# Mutating a nanobody against a Legionella Ap4A hydrolase

The surface this nanobody covers is a patch of helices and loops where aromatic side chains lie among charged ones. It belongs to a Legionella diadenosine tetraphosphate (Ap4A) hydrolase-like protein of the HIT family. Every structure and binding effect described here is computed, and none is measured.

Target sequence: MSFIVDPRIVSTCIELGDWSLSRVFLKNNADYPWLILVPRVDNIQDLDQLPQELQHTLMDEISRLSTLVRDYFTPDKINVATLGNIVSQLHVHVVARFTNDRLWPHGIWQDVQPSPSREENTRQTLVEELRIRINSFIVPENQV

Starting nanobody: EVQLVESGGGLVQAGGSLRLSCVASGIDLFLNRMAWYRQPPGNERDWVATIVRTHVQYADSVKGRFTVSRDNAKNTLYLQMNSLEPEDTATYYCWDKANNIWGQGTLVTVSS

The two are predicted to dock like this:
């Protein structure tokens, strides 16, 4: 029954909600608006290991999350990546990037410095607003 | 019509503080990505800080000394500048990314 997210993701992120395939997280890092999708499929490490129809579903969810991040944060770029060299469970990063952010133009995946935590009230406000947006959808009742 | 008007600049001794204001009209300050820039005499504009919703970023040179805030009821963006140094001497501008609109600037002079 229960899908288990790697403890290293759980300990560094705040869970926002579930979509059809993926669980959605916010990385606890004040430097970057950094979201993560974890497809709820056991024993999958890389994208090619998903059944093809789930690969398409995952891409739809990446696109949906990217639109949400663009609308909310107005970034200069969105970076999308899956790496898995430390946490092998398949997860996809969706990160809002600004041309003035600390590591521009480089990827943020290699940053070994401790991530600053968000101030509590700022974090609570952000999490509440993202949860509303993540969990809002219209379900057509007469789809056949 | 979109307008941004900066104020609060002046002469201050090193180690002192100033609070700059940017009053906006024609935009919703909370929803727009806003920034502070500064232009030292004879130099190009340098980025100081960005704010969008609750997300704020600072240039390394001002981290810990400068704080961006806003008052949504007054549609005003603030830059609190503490521990000022002579290198902070510049004309300070606020910027609205969506419309690419700048204010006229406010001069800050930090004397040694």
């Amino acid at each position: 029954m229960s899908f288990i997210v790697d403890p290293r993701i759980v300990s560094t992120c705040i869970e926002l909600g579930d979509w059809s395939l993926s669980r959605v997280f916010l990385k606890n890092n004040a430097d970057y608006p950094w979201l993560i999708l974890v497809p709820r499929v056991d024993n999958i490490q890389d994208l090619d290991q998903l059944p093809q129809e789930l690969q398409h579903t995952l891409m739809d969810e990446i696109s949906r999350l990217s639109t949400l991040v663009r609308d909310y944060f107005t970034p200069d770029k969105i970076n999308v990546a899956t790496l898995g060299n430390i946490v092998s469970q398949l997860h996809v990063h969706v990160v809002a990037r600004f041309t003035n952010d600390r590591l521009w133009p480089h990827g943020i995946w290699q940053d070994v410095q401790p991530s600053p935590s968000r101030e509590e009230n700022t974090r609570q406000t952000l999490v509440e607003e993202l949860r509303i947006r993540i969990n809002s959808f219209i379900v057509p009742e007469n789809q056949v | 019509e979109v307008q941004l008007v900066e104020s609060g600049g002046g002469l201050v001794q090193a180690g002192g503080s100033l609070r700059l204001s940017c009053v906006a009209s024609g935009i919703d300050l909370f929803l727009n990505r806003m920034a502070w820039y500064r232009q030292p005499p004879g130099n190009e504009r340098d980025w100081v800080a960005t704010i969008v919703r609750t997300h704020v970023q600072y240039a390394d040179s001002v981290k810990g000394r400068f704080t961006v805030s806003r008052d949504n009821a007054k549609n005003t963006l603030y830059l609190q500048m503490n521990s000022l140094e002579p290198e902070d001497t510049a004309t300070y501008y606020c910027w609205d990314k969506a419309n690419n609109i700048w204010g006229q600037g406010t001069l800050v002079t930090v004397s040694s």

Residues are numbered sequentially along each chain, without an antibody numbering scheme. Mutations are always in the binder, and each mutant is built from the running best, initially the starting design.

## R33Y + H55N

R33, in CDR1, forms a salt bridge with target D76, hydrogen-bonds to the T74 backbone and touches T74 and F98. H55, in CDR2, nestles among target Y32, P33, F73 and F98. Can R33Y + H55N be regarded as beneficial for engaging the target?

No, it is predicted to be highly detrimental. No reliable binding pose emerges. Losing either the positive charge or the histidine ring could be responsible.

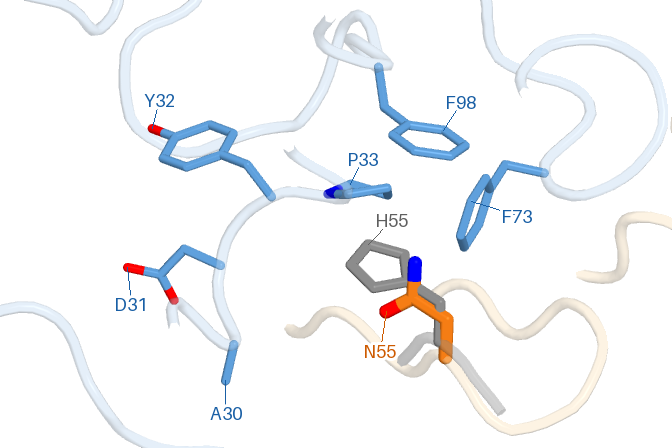
H55N laid onto the earlier pose near target Y32, P33, F73 and F98, with the old side chain gray, the new one orange and target residues blue. Each close-up shows one of several predicted models, with close polar atoms joined by dashes; the discussion ignores those that don't recur across predictions.

## Q57T

Q57, in CDR2, rests against target F98. How does Q57T affect the thermodynamic favourability of binding?

It goes down sharply in the prediction, and the binder cannot be placed with confidence. Threonine may be too short for this spot, though the contacts do not explain so large a loss.

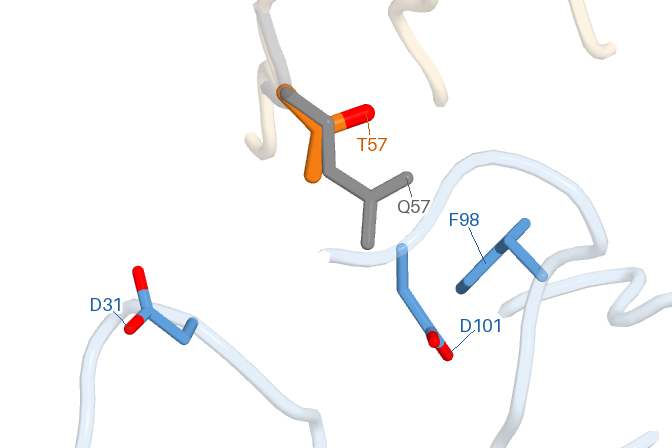
Q57T laid onto the earlier pose near target D31, F98 and D101.

## T54A

T54, in CDR2, touches T125 on a target helix. After T54A, does the binder bind more or less avidly?

Far more avidly, the model suggests, and this mutant becomes the running best. A54 contacts target T125 and L126, and its backbone hydrogen-bonds to Y72. Elsewhere, binder K63 gains a salt bridge with target D31, while H55 loses touch with target Y32. The smaller side chain probably lets the loop settle closer to the helices.

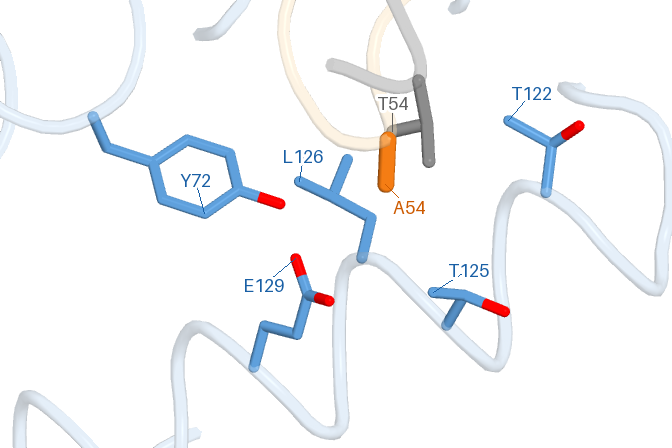
T54A beside target Y72, T125 and L126.

## H55F

H55 now lies against target P33, F73 and F98. Would H55F leave the binder binding any differently from the running best?

Yes, more strongly by prediction, so it is carried forward. F55 keeps the same partners, although binder Q57 slips off target F98. A nonpolar ring probably suits these proline and phenylalanine neighbours better than histidine, whose polar nitrogens are costly to bury.

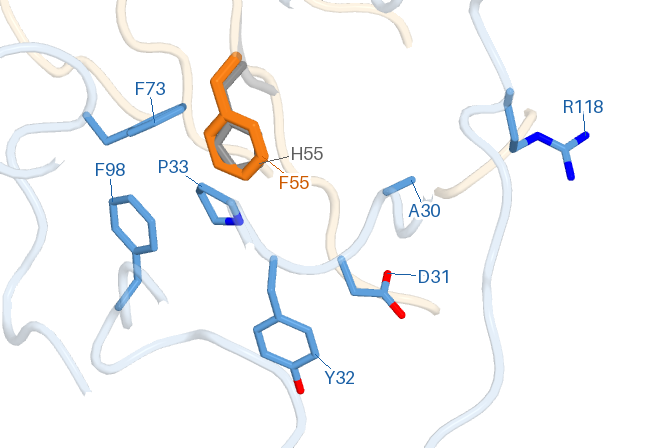
H55F among target P33, F73 and F98.

## A98K

Binder A98, in CDR3, makes no lasting contact with the target. Can A98K be regarded as beneficial?

No, it is predicted to be inconsequential and is not kept. The lysine finds no steady partner either, which probably explains why its charge adds nothing.

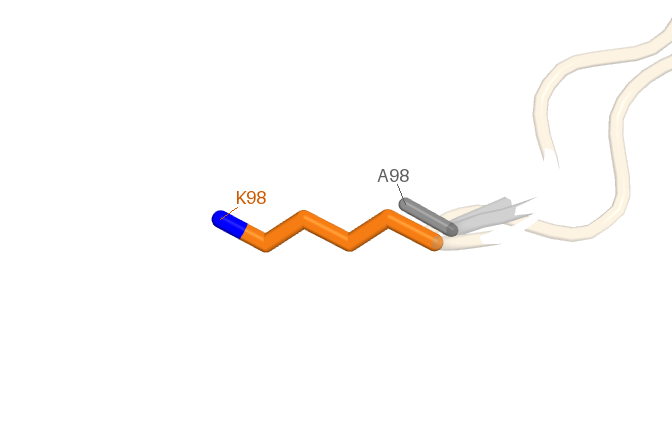
A98K, with no target residue close enough to be drawn.

## A54L

A54 touches target T125 and L126 and makes its backbone hydrogen bond to Y72. What does A54L do to the favourability of binding?

The computed favourability goes down, and alanine stays. Leucine keeps the helix contacts and binder Q57 returns to target F98, but the bond to Y72 disappears. Like the original threonine, leucine probably holds the backbone too far away.

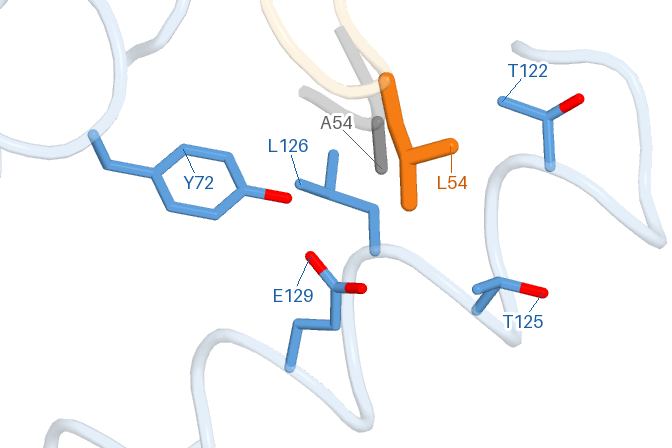
A54L beside target Y72, T125 and L126.

## R33N

R33 still pairs with target D76, bonds to the T74 backbone and touches T74 and F98. After R33N, is binding more or less avid?

Less avid, according to the model. Asparagine offers only a hydrogen bond to target T74. It appears to lack both the charge needed for D76 and the length to reach F98.

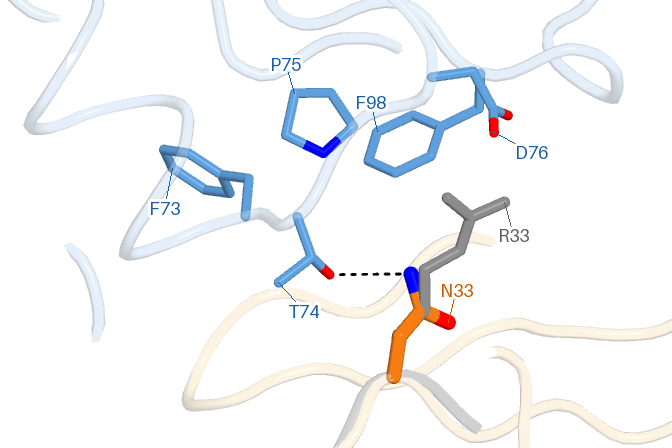
R33N near target T74, D76 and F98.

## Q57M + N99Y

In the running best, Q57 hydrogen-bonds to the backbone of target D31, while N99, in CDR3, has no steady partner. Would Q57M + N99Y change how the binder binds?

Yes, it is expected to bind more strongly, and both mutations join the running best. M57 lies against target F98 and D101, and binder R53 gains a hydrogen bond to the target D71 backbone. Y99 makes no lasting contact. Flexible, nonpolar methionine plausibly suits the F98 ring, but neither mutation is tested alone, so the credit cannot be assigned.

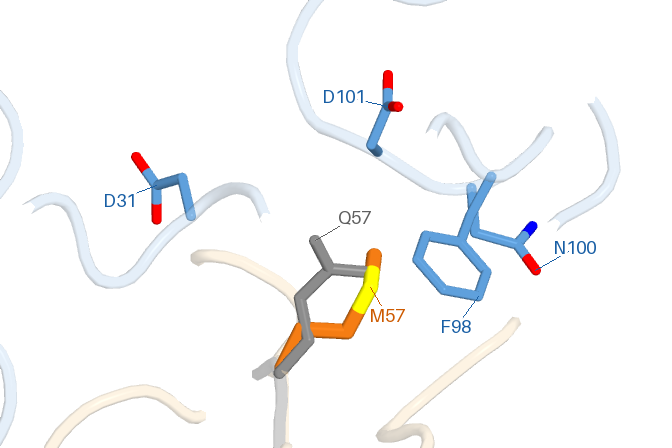
Q57M beside target D31, F98 and D101.

## R53Y

R53, in CDR2, hydrogen-bonds to the backbones of target D71 and Y72, forms a salt bridge with D71 and leans on Y72. It also sits near the like charge of target R133. Can R53Y be regarded as beneficial?

No, the prediction is strongly detrimental. Tyrosine touches target Y72, F73 and L126 and hydrogen-bonds to E129, but the pose shifts. Binder V52, A54 and F55 gain contacts, while the hydrogen bonds from A54 to target Y72 and from framework Y37 to target N100 break. Arginine's polar bonds probably fix the binder's orientation in a way that extra packing cannot.

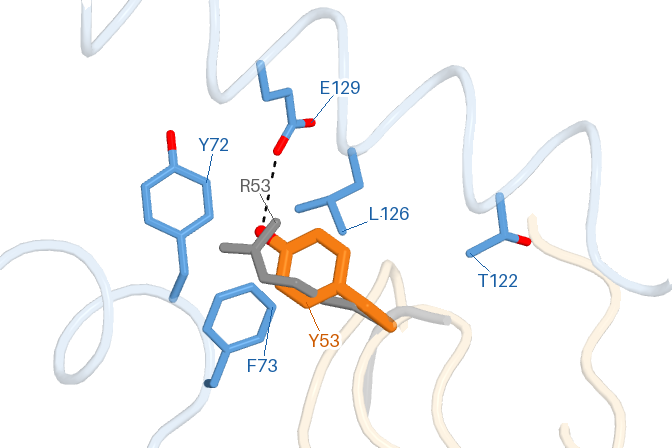
R53Y near target Y72, F73, L126 and E129, with the old binder laid onto the new pose.

## A54L alongside M57 and Y99

A54 retains its contacts with target T125 and L126 and its backbone bond to Y72. How does A54L affect the favourability of binding in this setting?

It goes down in the model. Leucine additionally reaches target E129, and binder F55 and M57 gain contacts. However, the bond to target Y72 is lost, as is R53's bond to the target D71 backbone. Close approach again seems to matter more than bulk.

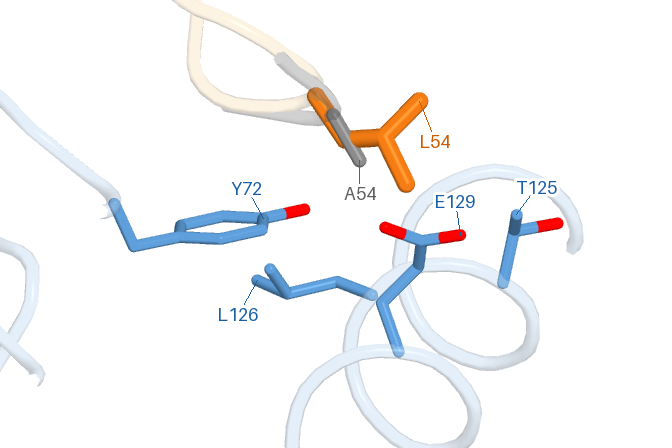
A54L beside target Y72, T125, L126 and E129.

## R33Y + F55P

R33 engages target T74, D76 and F98, and F55 sits among target Y32, P33, F73 and F98. After R33Y + F55P, does the binder bind more or less avidly?

Far less avidly, the computation suggests, with no dependable pose. Tyrosine cannot form the salt bridge, while proline removes the aromatic ring and may distort CDR2. Their effects cannot be separated.

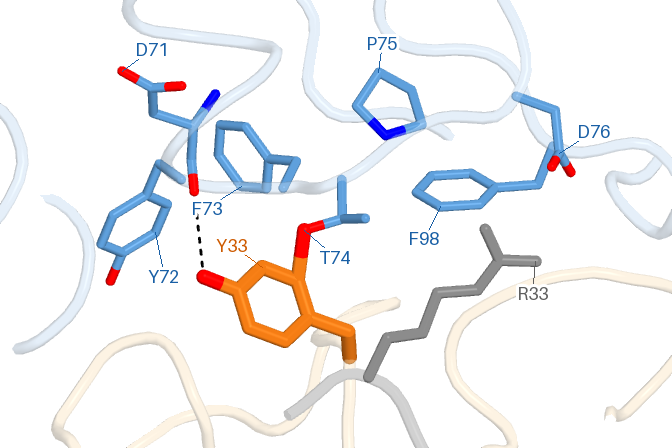
R33Y near target T74, D76 and F98.

## R53I + K97P

R53 grips target D71 and Y72. K97, in CDR3, touches target T74 and forms a salt bridge with D76. Would R53I + K97P leave binding any different?

Yes, it is predicted to be much weaker. I53 meets target Y72, F73 and L126 without polar bonds, and P97 has no steady contact. The pose shifts, breaking the hydrogen bonds of binder Y37 and A54. The resemblance to R53Y suggests that losing arginine contributes, though K97P may too.

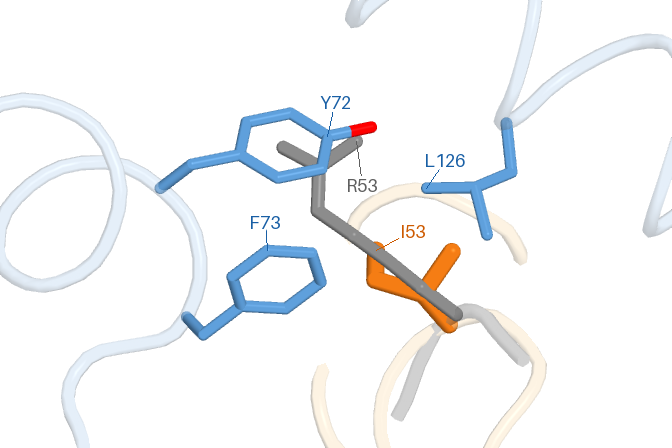
R53I near target Y72, F73 and L126, with the old binder laid onto the new pose.

## V52Y

V52, in CDR2, rests on target F73. Can V52Y be regarded as beneficial?

No, it is modelled as severely detrimental, and no convincing pose is found. The space beside F73 is probably too tight for tyrosine.

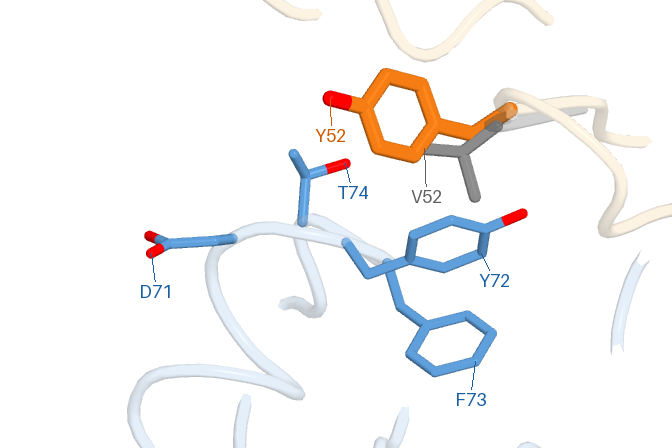
V52Y near target Y72, F73 and T74.

## R33E + M57L

R33 holds target T74, D76 and F98, while M57 touches target F98 and D101. How does R33E + M57L affect the favourability of binding?

The predicted favourability falls. E33 manages only a hydrogen bond to target T74, and L57 trades target F98 for D31 while keeping D101. Binder Y37, R53 and K97 also lose contacts. Placing an acid near target D76 is a plausible cause, but leucine may share the blame.

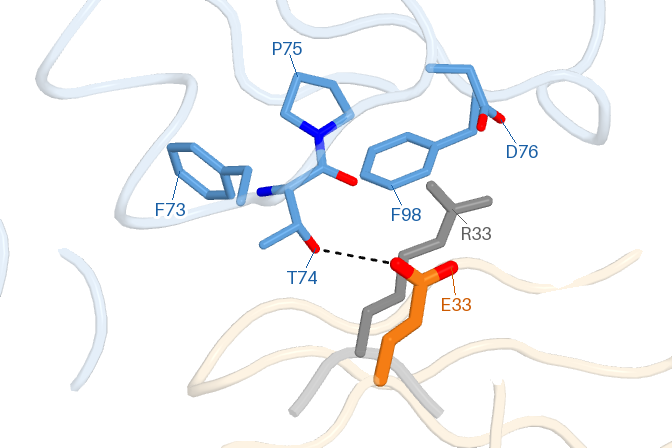
R33E near target T74, D76 and F98.

## R33G + R53S

R33 forms a salt bridge with target D76, and R53 with target D71, each also bonding to the target's backbone. After R33G + R53S, is binding more or less avid?

Far less avid, the model indicates. G33 only grazes target T74, and S53 touches F73. The pose shifts, bringing binder F30 and L31 onto the target but breaking the hydrogen bonds of Y37 and A54. These small residues probably cannot replace the arginines as anchors.

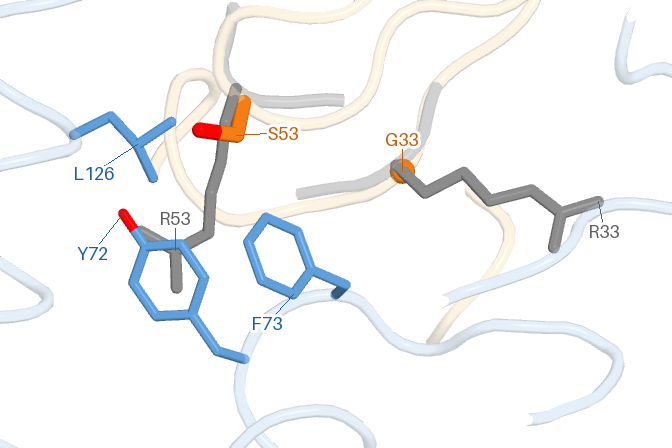
R33G and R53S, with target Y72, F73 and L126 drawn and the old binder laid onto the new pose.

## The resulting design

The best design overall carries T54A + H55F + Q57M + N99Y. It is predicted to bind far better than the starting nanobody, through a confidently modelled interface.

Final nanobody: EVQLVESGGGLVQAGGSLRLSCVASGIDLFLNRMAWYRQPPGNERDWVATIVRAFVMYADSVKGRFTVSRDNAKNTLYLQMNSLEPEDTATYYCWDKAYNIWGQGTLVTVSS

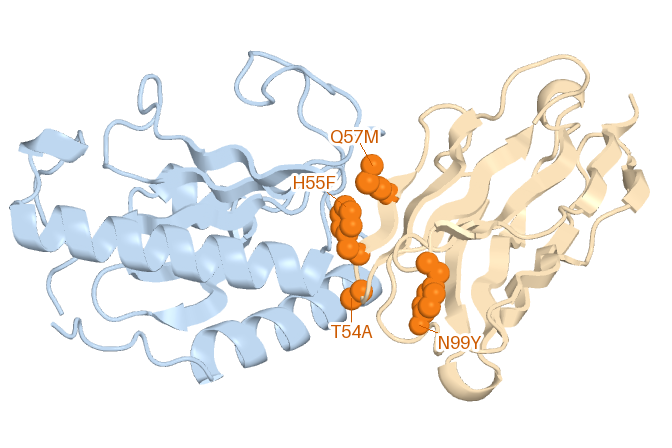
The whole final complex, with the target pale blue, the binder pale orange and side chains that differ from the start as orange spheres.

## What this target wants

The predictions favour arginine at binder positions 33 and 53, pairing with target D76 and D71 and bonding to the nearby backbone. K97 also pairs with D76, though it is never mutated alone. In CDR2 they favour compact valine at 52 against target F73, tiny alanine at 54 beside the helices, and phenylalanine at 55 in the target's aromatic cluster. Methionine at 57 appears to suit target F98, although its benefit is not separated from that of Y99. Framework Y37, W47 and K63 add contacts with target N100 and D31.

The predictions argue against replacing either arginine, adding bulk at 52 or 54, and putting threonine at 57. Extra contacts tend not to pay when they cost the hydrogen bonds that appear to hold the binder in place.